# Fitting a minibinder to an acidic surface of pyrroline-5-carboxylate reductase

This site on pyrroline-5-carboxylate reductase from Actinomycetota posed a mixed chemical problem. Its helices present small alanine side chains among glutamates and an aspartate, so a binder has to cover shallow nonpolar patches without stripping water from charged groups and leaving them unpaired.

Target sequence: MLFGMARIAIIGGGSIGEALLSGLLRAGRQVKDLVVAERMPDRANYLAQTYSVLVTSAADAVENATFVVVAVKPADVEPVIADLANATAAAENDSAEQVFVTVVAGITIAYFESKLPAGTPVVRAMPNAAALVGAGVTALAKGRFVTPQQLEEVSALFDAVGGVLTVPESQLDAVTAVSGSGPAYFFLLVEALVDAGVGVGLSRQVATDLAAQTMAGSAAMLLERMEQDQGGANGELMGLRVDLTASRLRAAVTSPGGTTAAALRELERGGFRMAVDAAVQAAKSRSEQLRITPE

Starting 78-residue minibinder: SPGRRPISPRAREFYLQILLAVRQNAREVKSPPVKALYFRKFRRVARRALQFGMDPEELRELAEAVRREDEEFYRRLQ

Computed backbone of the complex, before any changes:
Amino acid sequence: MLFGMARIAIIGGGSIGEALLSGLLRAGRQVKDLVVAERMPDRANYLAQTYSVLVTSAADAVENATFVVVAVKPADVEPVIADLANATAAAENDSAEQVFVTVVAGITIAYFESKLPAGTPVVRAMPNAAALVGAGVTALAKGRFVTPQQLEEVSALFDAVGGVLTVPESQLDAVTAVSGSGPAYFFLLVEALVDAGVGVGLSRQVATDLAAQTMAGSAAMLLERMEQDQGGANGELMGLRVDLTASRLRAAVTSPGGTTAAALRELERGGFRMAVDAAVQAAKSRSEQLRITPE
Amino acid sequence: SPGRRPISPRAREFYLQILLAVRQNAREVKSPPVKALYFRKFRRVARRALQFGMDPEELRELAEAVRREDEEFYRRLQ
Repeated sequence: MLFGMARIAIIGGGSIGEALLSGLLRAGRQVKDLVVAERMPDRANYLAQTYSVLVTSAADAVENATFVVVAVKPADVEPVIADLANATAAAENDSAEQVFVTVVAGITIAYFESKLPAGTPVVRAMPNAAALVGAGVTALAKGRFVTPQQLEEVSALFDAVGGVLTVPESQLDAVTAVSGSGPAYFFLLVEALVDAGVGVGLSRQVATDLAAQTMAGSAAMLLERMEQDQGGANGELMGLRVDLTASRLRAAVTSPGGTTAAALRELERGGFRMAVDAAVQAAKSRSEQLRITPE
Repeated sequence: SPGRRPISPRAREFYLQILLAVRQNAREVKSPPVKALYFRKFRRVARRALQFGMDPEELRELAEAVRREDEEFYRRLQ
């Protein structure tokens, strides 16, 4: 059996970098094949103690890495990418064999391509917070020099921390509005449901347990049914059935004239769909305003 | 689809590592909802590996073992 011993450098040990580190380790990646670059001493010590991972400088981390994941805050990207480019130019390692993966919000593939050696493969990834527990979803956009094999390899890395799909980079602001902000929408819904449950006589603890477990079970129902639709006789049509699956499940749990029907009528009367549409539009617009492109 | 390209060696190794780890997690966890989560994750990741061209025969033995463990788990809940 061959060990695919590709070294992964995670540049930046903040919340998203730690989520990726933790998720990769949970998915069976050996700690010897990972390295983290973190400049803040307290974070570096915490990561080294918690995960037993090597923590070093960005320049040292990139030197022997096959995959370089850039997970620094947007404000730190410019000095960090300059260091990575200098380290690559100073070393004799073949940078054409390295794949850069950026998870930095708002910074385009073209920005990274302009700062890295010519021909460097860059994949932009938009994970979400649920990656921390290995149940997130990541959208990938490939740059000009990414081969199909490299995209497969990056996809496998992110399959460790959740679902993966590939989209054009032009769609990533919309992705951010759905899956990037999505966990907050669901947490707010749970909070509202808990408050309402208390209002109708439940203890907060009971209402919280009911709401959280119902959210988890409902997500499982939806995902399971989506898997069944993908396995249907008309595979080409299955890609269009995601909307139908949720509508069908909602109908299936809604008896005519029942309590669910009454509750859903009040959500519709309150403008639930308009509120969600406005929220997604606002999140997408804000993501566009934060975008950083090459000079 | 005919003419599908073989999975890259690195992607193959990543998927095998993930699948083995998820199986181990499913075997070690006692909580029924969490155990079911790991069985679902196994199926999702295996499907992804096949989509990228992993040889189904390479996965067959592992997938059958996990399927038996999943079925044993549900049988014991009765």

No affinity experiments support what follows; the structures and outcomes are all computed predictions. Each step mutated the baseline, meaning the best design up to that point, and every mutation refers to the binder.

## 1. I18L

With I18L, computed binding went down. The isoleucine, in the binder's first helix, had rested against target A27 and A160. Leucine kept those neighbours and reached target D159, while binder R40 gained a salt bridge to target E224. These contacts did not explain the decline, and isoleucine stayed.

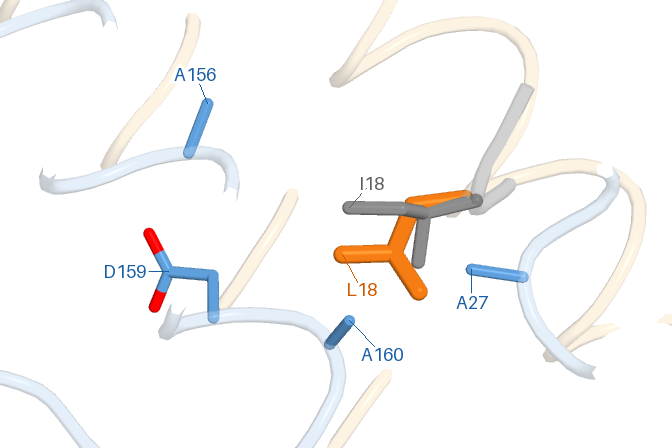
I18L beside target A27, A156, D159 and A160, with the old side chain in gray, the new one in orange and the target residues in blue. Only one of the repeated predictions is pictured each time, with dashes for its possible hydrogen bonds; the text follows the consensus of the predictions, so the two can differ.

## 2. F52V

F52V was predicted to be harmful and was dropped. In the second helix, the phenylalanine ring had lain across target E152 and S155, whereas valine reached only E152. The short, branched side chain probably covered too little of this surface.

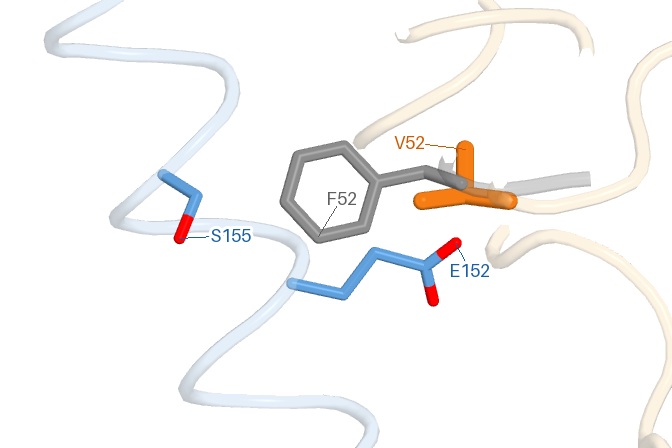
F52V with target E152 and S155.

## 3. I7F

The modelled interface deteriorated with I7F. This loop position had only grazed target E152, and phenylalanine found no lasting partner. So small a change in contact offered no clear explanation, and the starting design remained the baseline.

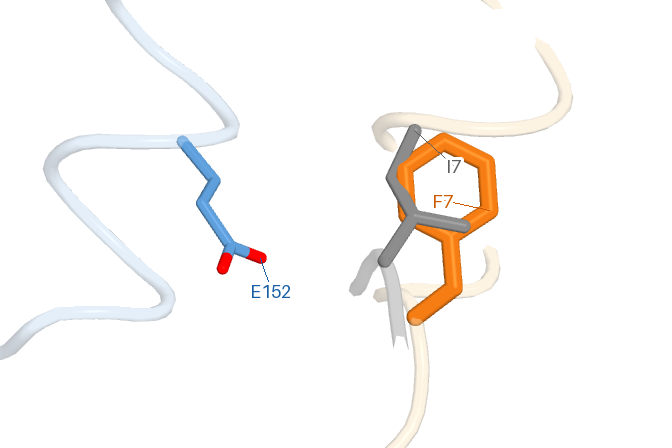
I7F and target E152.

## 4. R40Y

R40Y made the design more likely to bind, by the model. The arginine, in the second helix, had made only glancing contact with target E224 and E227, while tyrosine settled against target L223. An aromatic ring on a leucine was plausibly worth more than a loosely engaged charge. Y40 entered the baseline.

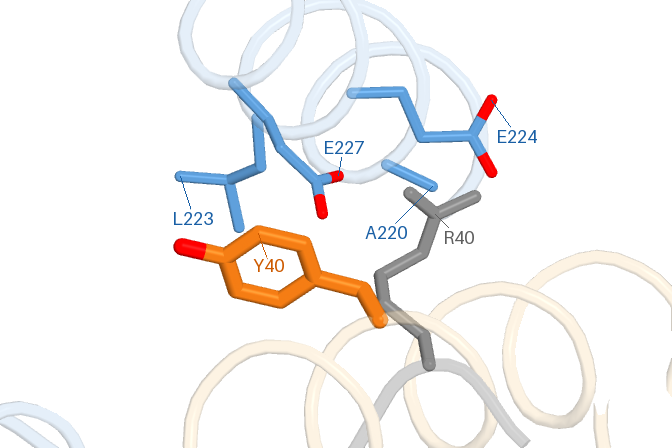
R40Y among target A220, L223, E224 and E227.

## 5. I18T+S31N

Computed binding went up with I18T+S31N, and both mutations were carried forward. In the baseline, binder I18 had touched target D159 and A160; the smaller, more polar threonine retained only A160. In a binder loop, N31 brushed target Q213 where serine had had no stable contact, and binder R44 stopped packing against target G162. Threonine may have suited the edge of an acidic patch, but neither mutation could be credited separately.

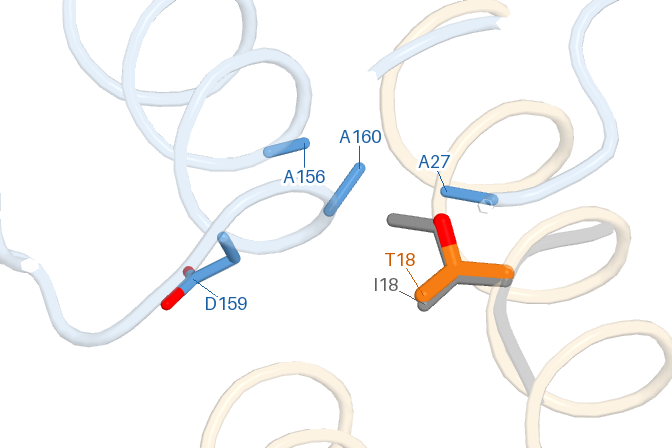
I18T with target A27, A156, D159 and A160.

## 6. T18I+K41E

T18I+K41E sent computed binding down, so the baseline stood. The restored isoleucine touched target A160, as threonine had. Binder K41, in the second helix, had hydrogen-bonded to the backbone of target G134 and A160, but glutamate held no steady contact. Binder Q17 also lost its hydrogen bond to target R29, although binder R44 regained its packing against target G162. A carboxylate cannot donate hydrogen bonds to backbone carbonyls, which made K41E a reasonable suspect, though the reversion may have contributed.

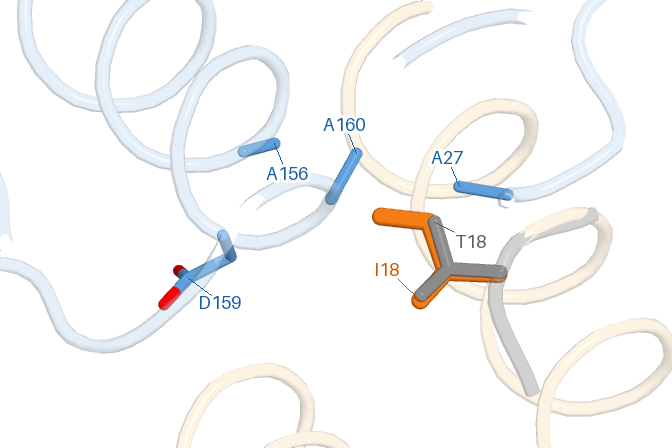
T18I with target A27, A156, D159 and A160.

## 7. A21L

By the model, A21L left the design less likely to bind. The first-helix alanine had sat against target A27, and leucine extended this contact to target R26 and G28. Why the broader contact did not pay was unclear, and alanine was retained.

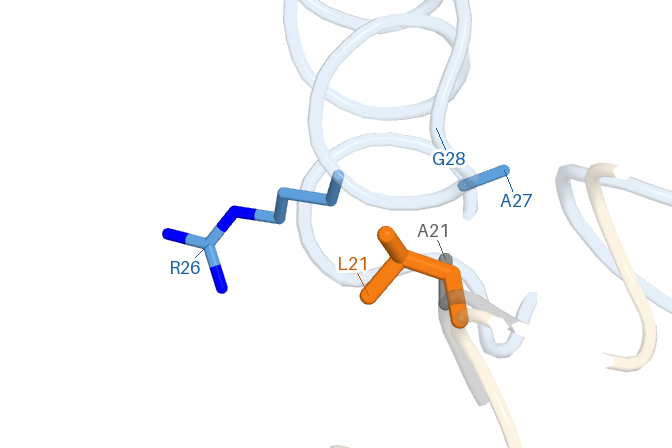
A21L next to target R26, A27 and G28.

## 8. Y74R

Y74R was predicted to be helpful and joined the baseline. From the third helix, tyrosine had scarcely reached target E224, whereas arginine formed a salt bridge with it. Binder R44 also recovered its packing against target G162. The likeliest reason for the gain was that a long, flexible cation gave this carboxylate a complementary partner.

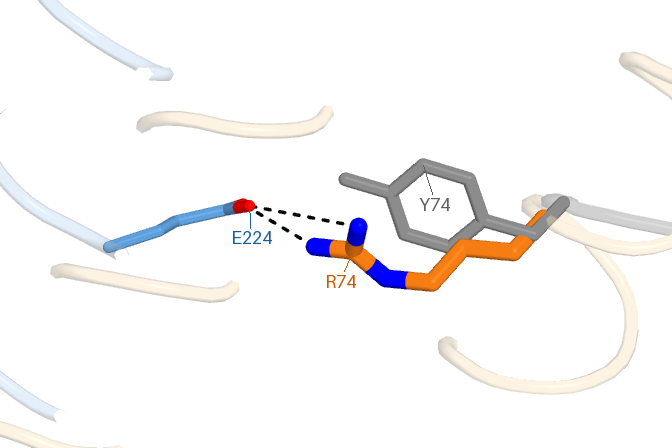
Y74R and target E224.

## 9. F14K+Y40R

Computed binding went down steeply with F14K+Y40R, and the pair was discarded. Binder F14, in the first helix, had nestled among target A6, R29, F67, A156 and L157, while binder Y40 had lain against target L223 and E227. The mutant could not be placed reliably on the target, so there were no new contacts to interpret. Lysine was probably ill suited to a largely nonpolar pocket bordered by arginine, but the step also undid the earlier gain at position 40.

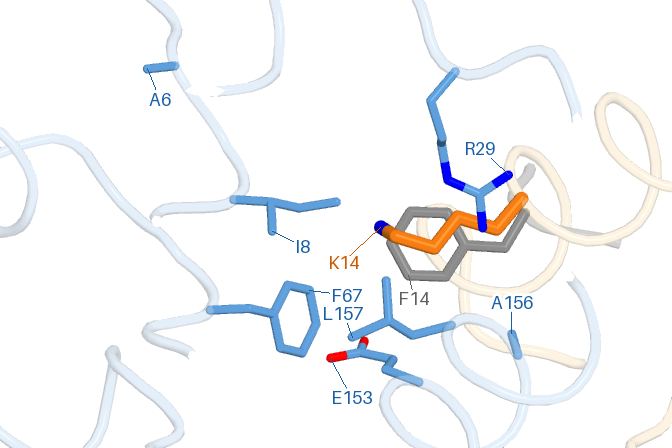
F14K amid target A6, I8, R29, F67, E153, A156 and L157.

## 10. F14I+A21K

F14I+A21K was predicted to be harmless, with no real gain. Binder I14 kept only target A156 from the ring's former neighbours, while binder K21 spread from target A27 onto R26 and G28. A smaller hydrophobe may have been adequate at position 14, or the mutations may have offset each other. The baseline was unchanged.

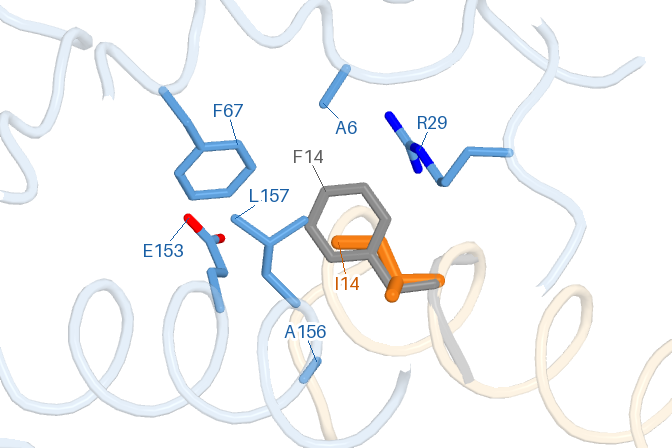
F14I amid target A6, R29, F67, E153, A156 and L157.

## 11. A11E+F14H

With A11E+F14H, the modelled interface deteriorated severely, and neither mutation was kept. The first-helix alanine had fitted against target E152 and E153; glutamate still touched E153 but brought a negative charge close to both. Histidine retained target A156 and L157, touched M5 and hydrogen-bonded to the A156 backbone, yet lost A6, R29 and F67. Binder S8 also let go of target E153, and binder R10 of target T66. Charge repulsion and a less well filled pocket could both have contributed.

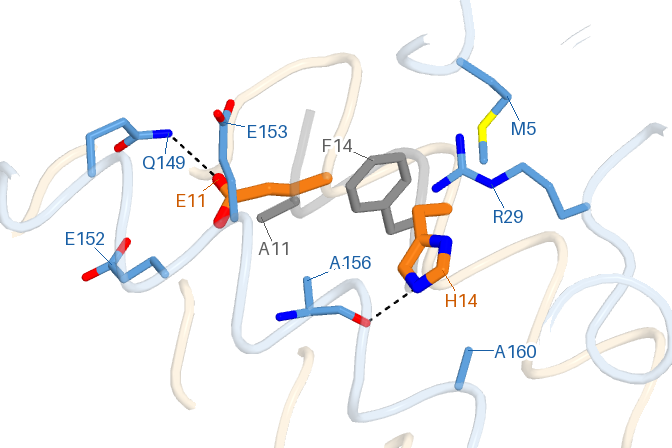
F14H and A11E with target M5, R29, Q149, E152, E153, A156 and A160.

## 12. N25Y+A36M

N25Y+A36M left computed binding about level. Marginal contacts became firmer: the first-helix tyrosine leaned on target R26, and the second-helix methionine on target A220. Binder P33 also picked up target G217. The extra packing brought no evident net benefit, and the pair was not adopted.

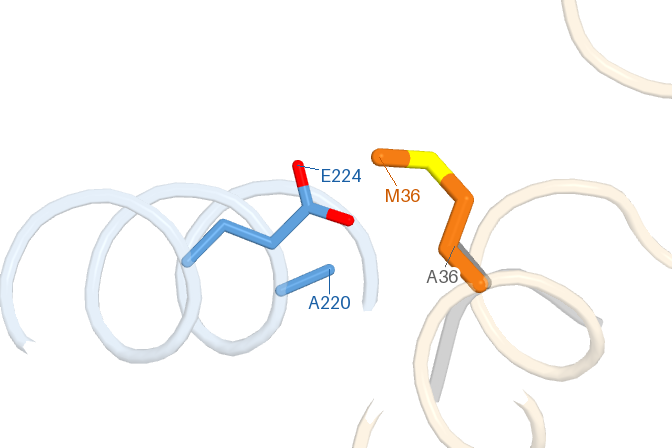
A36M near target A220 and E224.

## 13. P33F+R48H

P33F+R48H made the design far less likely to bind, by the model. Both positions lay in the second helix. Phenylalanine added target G217 to proline's contact with A216. Histidine stayed against target D159 and V164, but a hydrogen bond replaced arginine's salt bridge to D159. Nearby, binder R44 lost its hydrogen bond to the backbone of target D159 and its packing against G162. The shorter, mostly neutral histidine probably weakened this network, although replacing proline could also have altered the helix. The baseline stayed as it was.

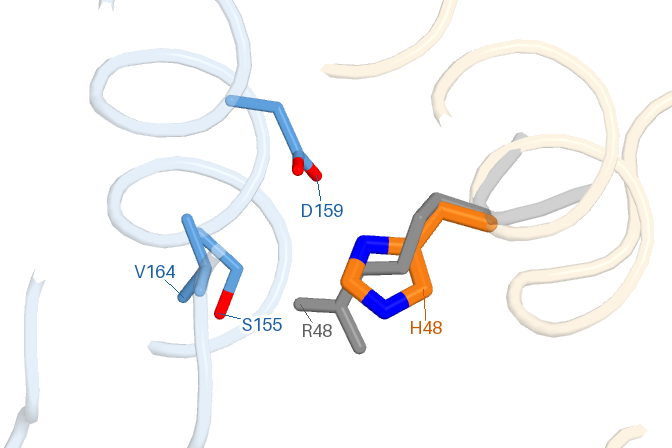
R48H with target S155, D159 and V164.

## 14. F52W

The modelled interface neither improved nor deteriorated appreciably with F52W. Tryptophan covered target E152 and S155 as phenylalanine had, and binder F14 and Q17 gained contact with target M5. Together with the valine result, this suggested that either ring was large enough to span the patch. Phenylalanine remained.

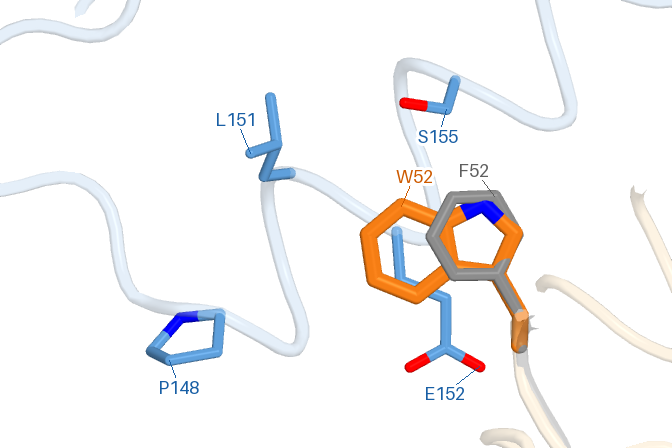
F52W with target P148, L151, E152 and S155.

## The final design and what the predictions favor

The best design was the baseline from step 8, carrying I18T+S31N+R40Y+Y74R. Its computed binding was far above that of the start, and its interface was modelled with confidence.

Final sequence: SPGRRPISPRAREFYLQTLLAVRQNAREVKNPPVKALYFYKFRRVARRALQFGMDPEELRELAEAVRREDEEFRRRLQ

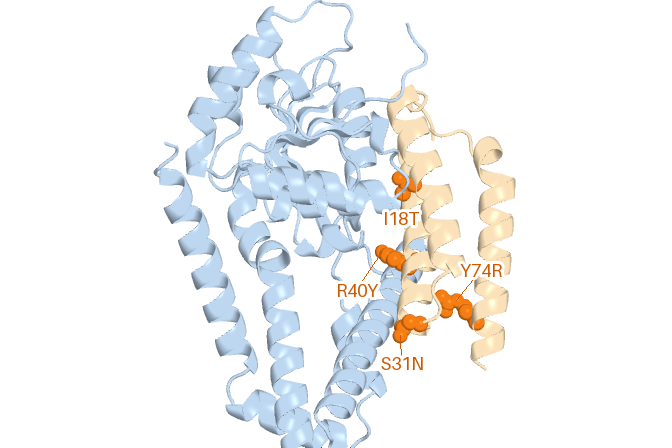
The final complex, with the target in pale blue, the binder in pale orange and the side chains that differ from the start as orange spheres.

The predictions favored positive side chains that actually reached the target's carboxylates. Binder R10 paired with target E153, binder R44 and R48 with target D159, binder R43 and R47 with target E227, and binder R74 with target E224. Of these, only R74 was tested alone. Binder K41 and R44 also supplied hydrogen bonds to the target backbone.

For packing, the model preferred tyrosine to arginine at binder position 40, an aromatic ring at 52 and, on the evidence of paired mutations, a hydrophobic residue at 14. The best design had small side chains at 11, 18 and 21. Leucine at 18 or 21, phenylalanine at 7 and valine at 52 each lowered computed binding. Less certainly, since they came in pairs, the predictions argued against glutamate at 11 or 41, lysine or histidine at 14, and giving up the arginine at 48.